Side-chain substitutions in a nanobody against a transcriptional regulator

The target is a transcriptional regulator, or possibly one domain of it: MSDVVKVVIGDRLGKGQAVARGVEAAGGVAILIPGMAADLRVGDVMHSEQADLGIAFCGSGGAGALMAANKYGYKVEHHLRSVEAGVTALRNGARVLGFGFLDTEELGRRLVEEYRRLKAEGKT

The starting nanobody, numbered sequentially along the chain, is: QVQLVESGGGLVQAGGSLRLSCAASGLIFSIYNMGWFRQAPGKEREFVAAITVSGGTNYADSVKGRFTISRDNSKNTQYLQMNSLKPEDTAVYYCAATRYYSLSDESSYAYWGQGTQVTVSS

Here is the predicted structure of the unmutated complex.
Amino acid sequence: MSDVVKVVIGDRLGKGQAVARGVEAAGGVAILIPGMAADLRVGDVMHSEQADLGIAFCGSGGAGALMAANKYGYKVEHHLRSVEAGVTALRNGARVLGFGFLDTEELGRRLVEEYRRLKAEGKT
Amino acid sequence: QVQLVESGGGLVQAGGSLRLSCAASGLIFSIYNMGWFRQAPGKEREFVAAITVSGGTNYADSVKGRFTISRDNSKNTQYLQMNSLKPEDTAVYYCAATRYYSLSDESSYAYWGQGTQVTVSS
Repeated sequence: MSDVVKVVIGDRLGKGQAVARGVEAAGGVAILIPGMAADLRVGDVMHSEQADLGIAFCGSGGAGALMAANKYGYKVEHHLRSVEAGVTALRNGARVLGFGFLDTEELGRRLVEEYRRLKAEGKT
Repeated sequence: QVQLVESGGGLVQAGGSLRLSCAASGLIFSIYNMGWFRQAPGKEREFVAAITVSGGTNYADSVKGRFTISRDNSKNTQYLQMNSLKPEDTAVYYCAATRYYSLSDESSYAYWGQGTQVTVSS
């Protein structure tokens, strides 16, 4: 069983590059999905790669996150607008997170750090 | 400054085996998905196999069951074990690297090796 946090990122129109760097800086593995429909594929790739987290970016804050819930039963939160909201969503059990435009290294780092903490506490 | 260097090509009889290696330098190997492509004379370059950062594999239909891709992050090297070789496998084989989960799409690969010739005689 791998200790490494695997994060799937929909890289629609280049949104996701900074988050990926943040994930990697925190010692996680970033799986970048390219293309206009990248956000819609997040759930499928999480399932096939057995990833821990999914991050979707779009103008509505992550319609792709809702697709993941419908298909695979992932707990999702969308319309997230801050790093703190993302961290809170993880604490509430969400594993697929939809953001509008918060493609930052801080987001990637903080989500991996928080997921790791939750895993150590047995809450994943 | 990124270099991908293939080795292990050569001449082999139909039904034989070869193992290709691709040594990488100038990049953080562990964060790249790695692929193999091939180009036969007079044909367009085509996808052969890929291995992701998490170890997942993908193969062209024409090589499934005969070829096995692997990677060793400690050696910055990926491998292609080619078994049950056929004359139609004759081609130049290219190592390639991408940050994207778009493994069969040649255009997603940012770095390429110079290629190694594989010739399968009947």

All structures and binding outcomes described here are computed, not measured.

1. The first variant combines Y100W and Y101T in CDR3. The binder's Tyr100 hydrogen-bonds to target Asp11 and Gln17, while its Tyr101 lies against target Ile31, Val45 and Glu49. With these substitutions, the binder may well bind far less avidly than the starting design, which remains the baseline. No reliable pose emerges, so neither change can be singled out.

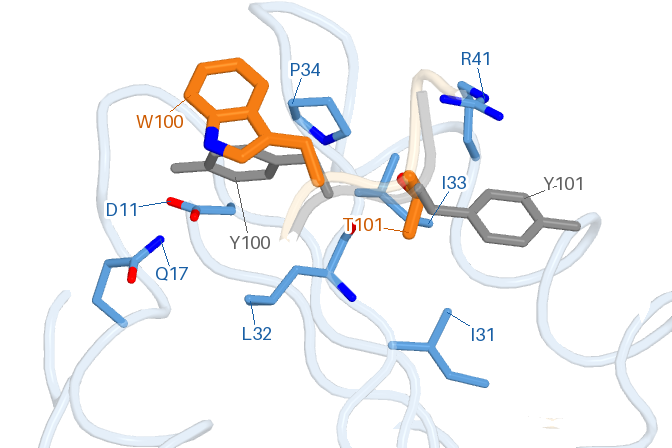
Y100W and Y101T are overlaid on the baseline pose near target Asp11, Gln17 and Ile31, with old side chains gray, new ones orange and target residues blue. Only one of the repeated predictions is pictured each time, with dashes for its possible hydrogen bonds; the description keeps to bonds found in a majority of the models.

2. N33M changes a CDR1 asparagine with no steady target contact, and R99K replaces a CDR3 arginine that forms a salt bridge with target Glu24 and touches Leu32. For this variant, predicted binding strength grows greatly, and it becomes the baseline. Binder Met33 now rests on target Ile31, and binder Ile31 reaches target Val29. Lys99 keeps the salt bridge and adds a backbone hydrogen bond with target Leu32. Added nonpolar contact and backbone pairing could both contribute.

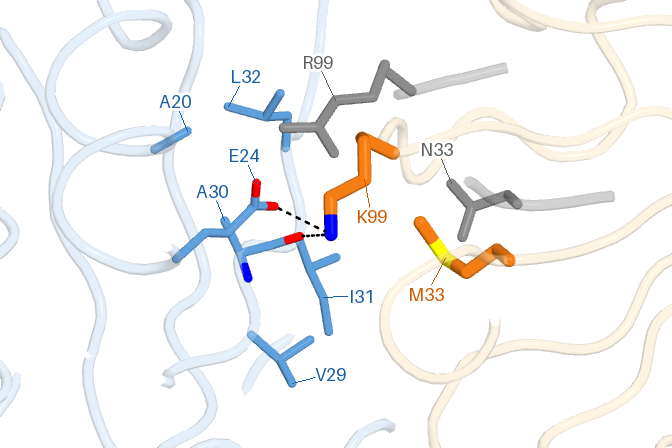
N33M and R99K are shown with target Glu24, Val29, Ile31 and Leu32.

3. T52N and S54N replace CDR2 residues that hydrogen-bond to target Glu49, while S102R alters a CDR3 serine touching target Pro34. Against the baseline, the prediction is far worse, and the variant is dropped. Its placement is uncertain, but the larger side chains may crowd sites suited to small ones.

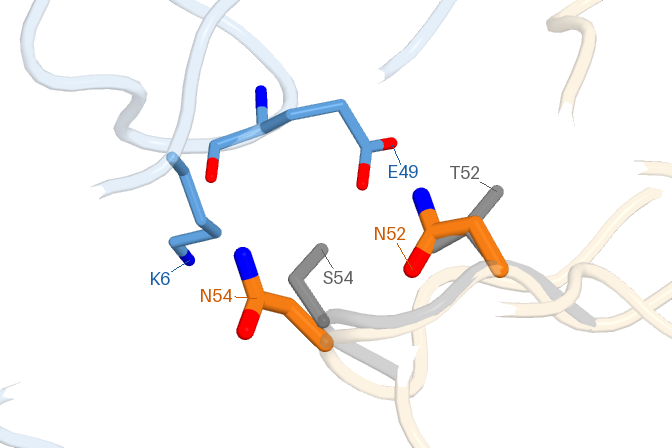
T52N and S54N are overlaid on the baseline pose beside target Lys6 and Glu49.

4. V53I enlarges a CDR2 valine touching target Val29 and Ile31, while Y100G and Y101V remove the rings lying against target Pro34 and Val45, respectively. With these changes, the binder is expected to bind far less avidly, so the baseline stands. No dependable complex is modelled, though losing so much aromatic surface is a plausible cause.

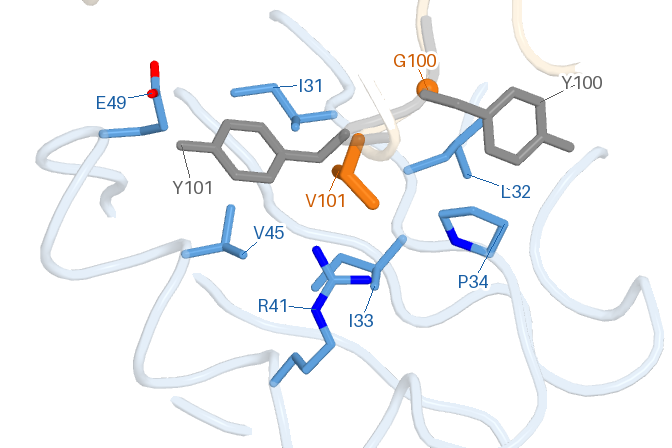
Y100G and Y101V are superimposed on the baseline pose near target Leu32, Pro34 and Val45.

5. Y100V and S102R change CDR3 residues that both touch target Pro34, with the tyrosine also bonding to target Asp11 and Gln17. For this pair, computed binding strength shrinks sharply, and neither is kept. The new contacts are unclear, but a valine side chain cannot make the tyrosine's hydrogen bonds.

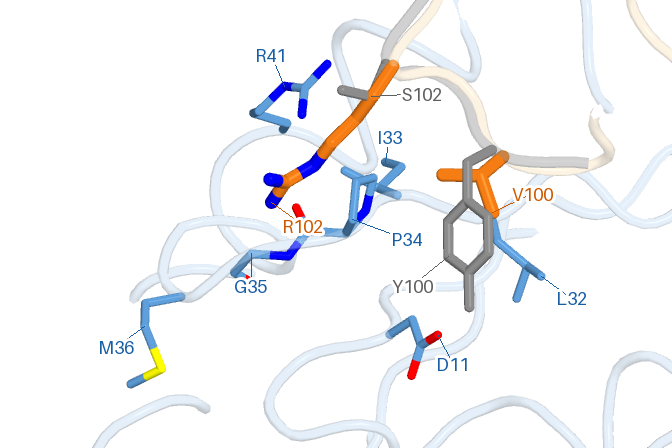
Y100V and S102R are overlaid on the baseline pose near target Asp11, Pro34 and Arg41.

6. Y101D replaces the tyrosine that covers target Ile31 and Val45 and hydrogen-bonds to target Ser48 and Glu49. Relative to the baseline, the variant is predicted to be worse and is set aside. Asp101 keeps the backbone bonds to target Leu32 and Arg41, still touches Val45, and gains a salt bridge with Arg41. That gain probably cannot offset losing the Ile31 contact and the hydroxyl's bonds while placing a negative charge near Glu49.

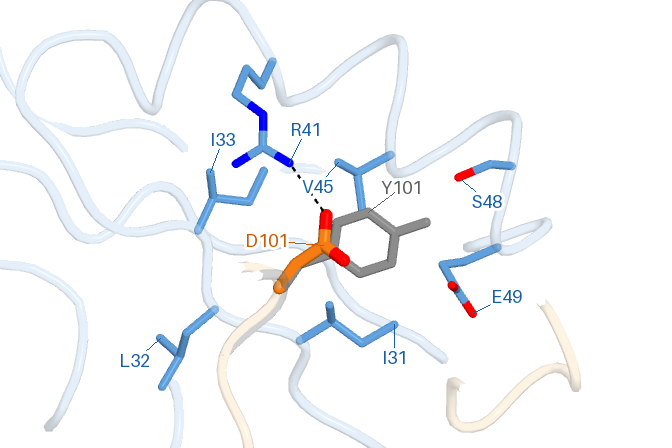
Y101D is shown among target Ile31, Arg41, Val45 and Glu49.

7. M33W joins Y101D, changing binder residues that both lean on target Ile31. With this combination, the binder may well bind far less avidly, and the baseline holds. No clear pose is found. Because Y101D alone costs less, the bulky tryptophan probably adds a penalty of its own.

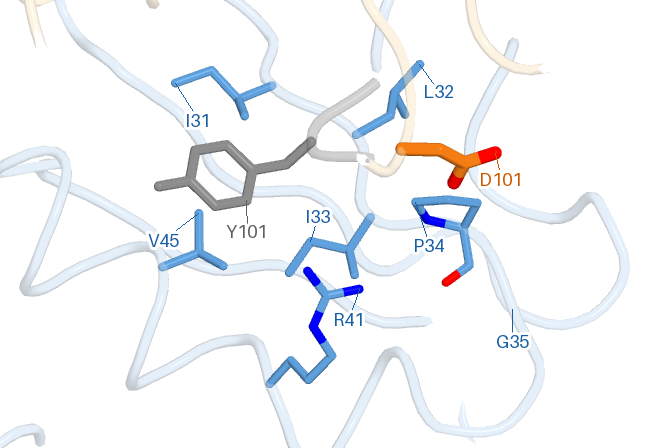
Y101D is overlaid on the baseline pose near target Ile31, Arg41 and Val45.

8. M33K puts lysine where the binder's methionine meets target Ile31. For this variant, modelled binding strength falls steeply, so Met33 stays. There is no trustworthy structure to inspect, but a charged group likely suits this nonpolar contact poorly.

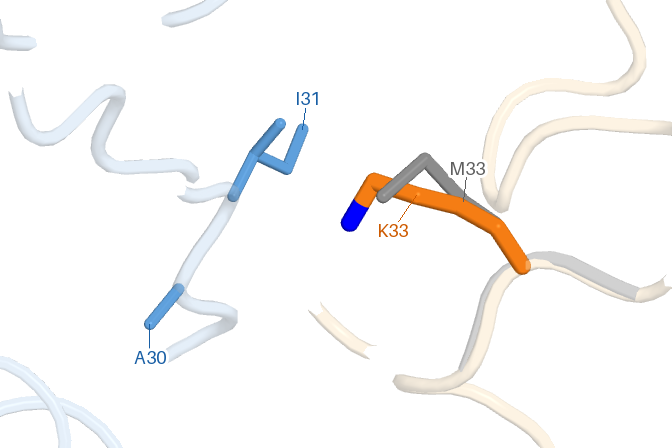
M33K is superimposed on the baseline pose beside target Ala30 and Ile31.

9. Y100L replaces the tyrosine that bonds to target Asp11 and Gln17 and rests against Leu32 and Pro34. Compared with the baseline, it is computed to be far worse and is discarded. Leu100 still touches target Leu32 and Pro34, and binder Tyr101 picks up target Ile33, but the Asp11 and Gln17 contacts vanish. This suggests that nonpolar packing alone is insufficient here.

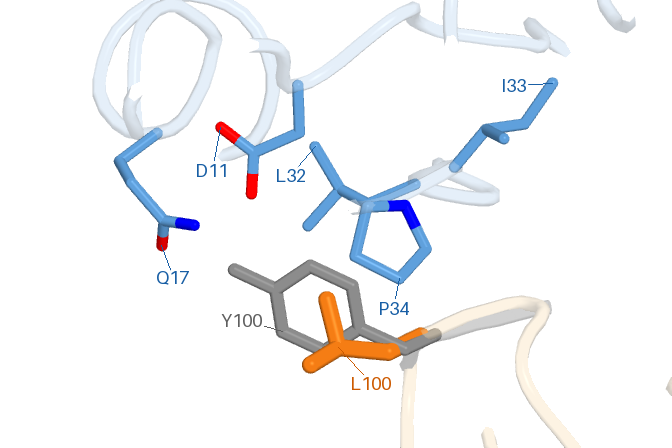
Y100L is shown with target Asp11, Gln17, Leu32 and Pro34.

10. Y100K places a positive charge where the same tyrosine meets target Asp11. With lysine, the binder is expected to bind far less avidly, and Tyr100 is retained. A salt bridge might seem possible, yet no convincing pose appears. A flexible chain probably cannot reproduce the ring's packing and hydroxyl placement.

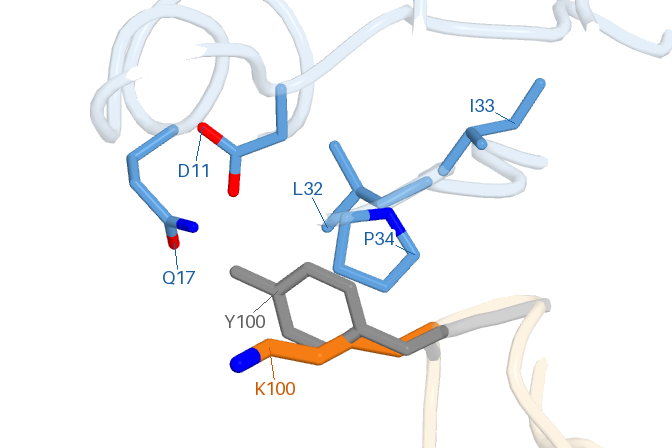
Y100K is overlaid on the baseline pose near target Asp11, Gln17 and Pro34.

11. K99W, Y100W and Y101W alter the CDR3 stretch that contacts target Glu24, Asp11 and Glu49 and pairs with the backbone of Leu32. For this variant, predicted binding strength drops greatly, leaving the baseline unchanged. Its geometry is unresolved, but tryptophan cannot keep the salt bridge, and the adjacent large rings may not fit.

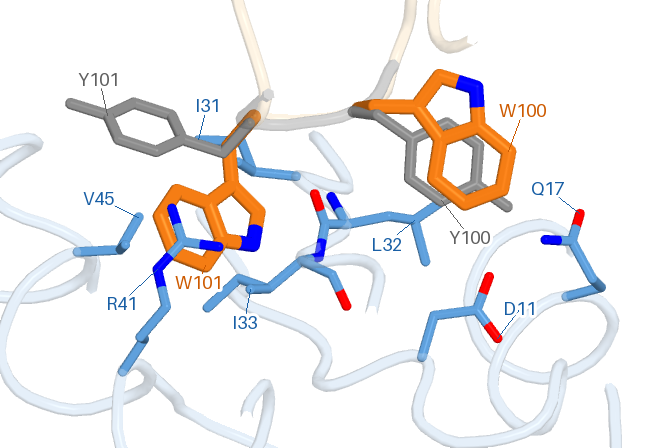
Y100W and Y101W are superimposed on the baseline pose near target Asp11, Leu32 and Val45.

12. S54Y enlarges the CDR2 serine that hydrogen-bonds to target Glu49. Against the baseline, the prediction is far worse, so Ser54 remains. The variant cannot be placed reliably. Tyrosine also has a hydroxyl, but probably holds it too far out to make the same bond.

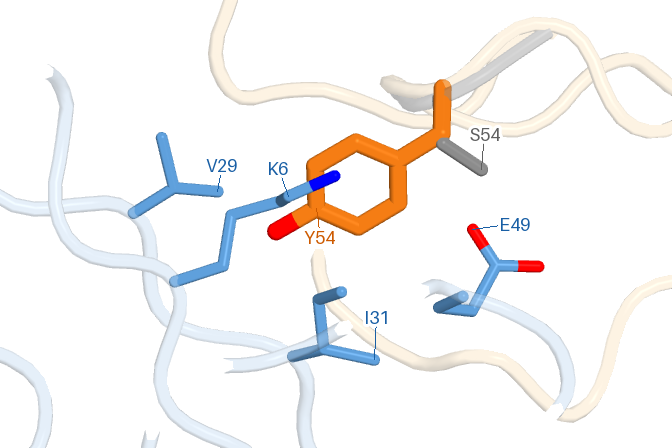
S54Y is overlaid on the baseline pose near target Lys6, Val29 and Glu49.

13. I31V shortens the binder's CDR1 isoleucine, which touches target Glu24 and Val29, and Y101R replaces the ring over target Ile31 and Val45. With both, the binder may well bind far less avidly, and neither is carried forward. No settled pose explains this, although repulsion between the new arginine and target Arg41 is possible.

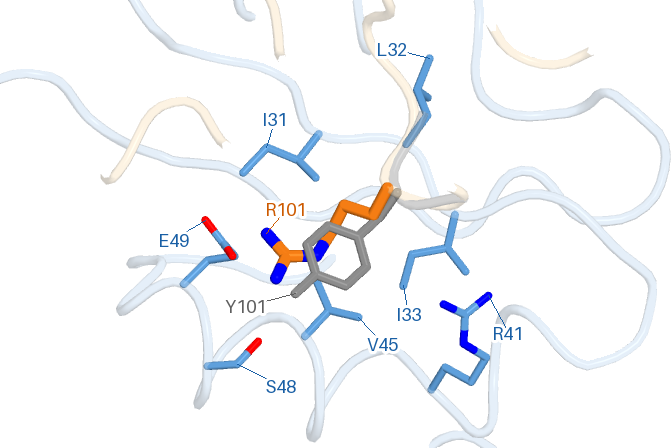
Y101R is superimposed on the baseline pose near target Arg41, Val45 and Glu49.

14. G56N adds a side chain at a CDR2 position with no steady target contact. For this variant, predicted binding strength grows, and it becomes the baseline. Asn56 hydrogen-bonds to target Glu49 and the backbone of target Ser48. These bonds to the helix appear to outweigh the loss, in this model, of the contact between binder Met33 and target Ile31.

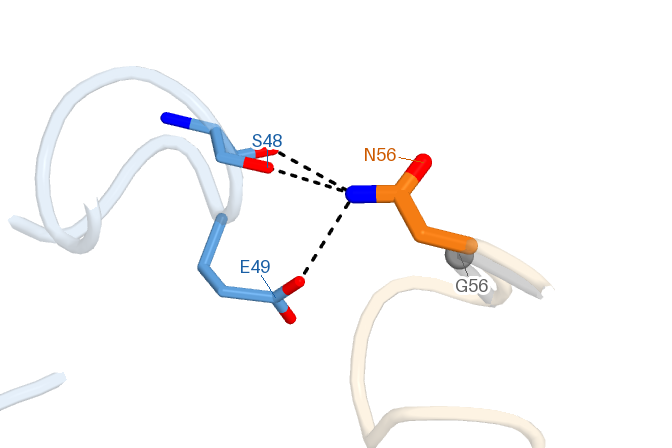
G56N is shown beside target Ser48 and Glu49.

15. I28T and I31T in CDR1 accompany V53L in CDR2. Binder Ile28 has no lasting contact, binder Ile31 touches target Glu24 and Val29, and Val53 also meets target Val29. Relative to the baseline, the variant is predicted to be better and takes its place. Thr28 remains unengaged, and Thr31 keeps only Val29. Leu53 lies against target Ile31, with its backbone bonding to target Glu49. Binder Lys99 loses its packing against Glu24 but keeps the salt bridge. A closer CDR2 fit may explain the gain, though no substitution is tested alone.

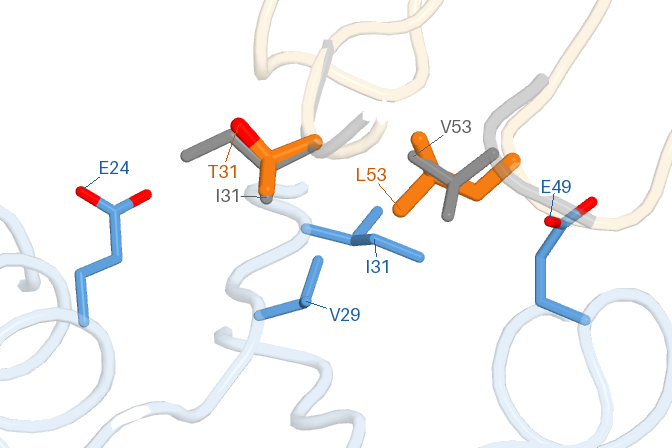
I31T and V53L are shown with target Glu24, Val29, Ile31 and Glu49.

16. S54D and N56Y replace CDR2 residues that both hydrogen-bond to target Glu49. With this pair, the binder is expected to bind far less avidly, so the baseline stands. The pose is uncertain, but aspartate could repel Glu49, and tyrosine may be too long to reproduce the asparagine's bonds.

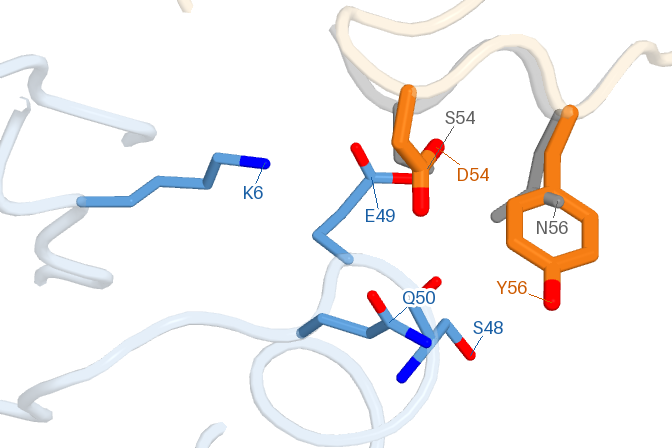
S54D and N56Y are overlaid on the baseline pose near target Lys6, Ser48 and Glu49.

17. N56G, K99F and Y100L remove side chains that bond to target Glu49, Glu24 and Asp11, respectively. For this variant, computed binding strength shrinks sharply, and it is dropped. No credible pose emerges. Earlier comparisons already disfavor Gly56 and Leu100, so the phenylalanine's share is unknown.

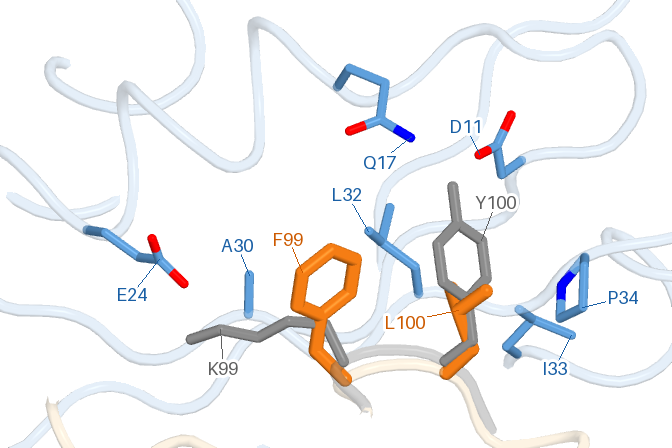
K99F and Y100L are superimposed on the baseline pose near target Asp11, Glu24 and Leu32.

The best design carries I28T, I31T, N33M, V53L, G56N and R99K. It is predicted to bind far better than the starting nanobody, with a confidently modelled interface in which binder Met33 again touches target Ile31.

Its sequence is: QVQLVESGGGLVQAGGSLRLSCAASGLTFSTYMMGWFRQAPGKEREFVAAITLSGNTNYADSVKGRFTISRDNSKNTQYLQMNSLKPEDTAVYYCAATKYYSLSDESSYAYWGQGTQVTVSS

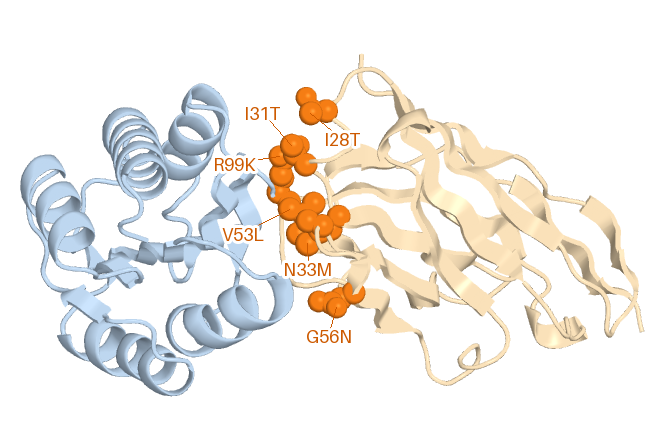
The final complex shows the target in pale blue and the binder in pale orange, with side chains that differ from the start as orange spheres.

For this target, the predictions favor a CDR3 whose backbone pairs with target Leu32 at binder positions 99 and 101. A positive side chain at 99, lysine in the best design, meets target Glu24. Binder Tyr100 combines packing on target Leu32 and Pro34 with hydrogen bonds to Asp11 and Gln17, while binder Tyr101 covers target Ile31 and Val45 and bonds to Glu49.

Around this core, they favor nonpolar binder residues, Met33 and Leu53, against target Ile31, and compact, neutral hydrogen-bond donors, Thr52, Ser54 and Asn56, around target Glu49. They disfavor every tested replacement of either tyrosine, a positive charge or bulky ring at binder position 33, a large ring at 54 and, probably, negative charge close to target Glu49.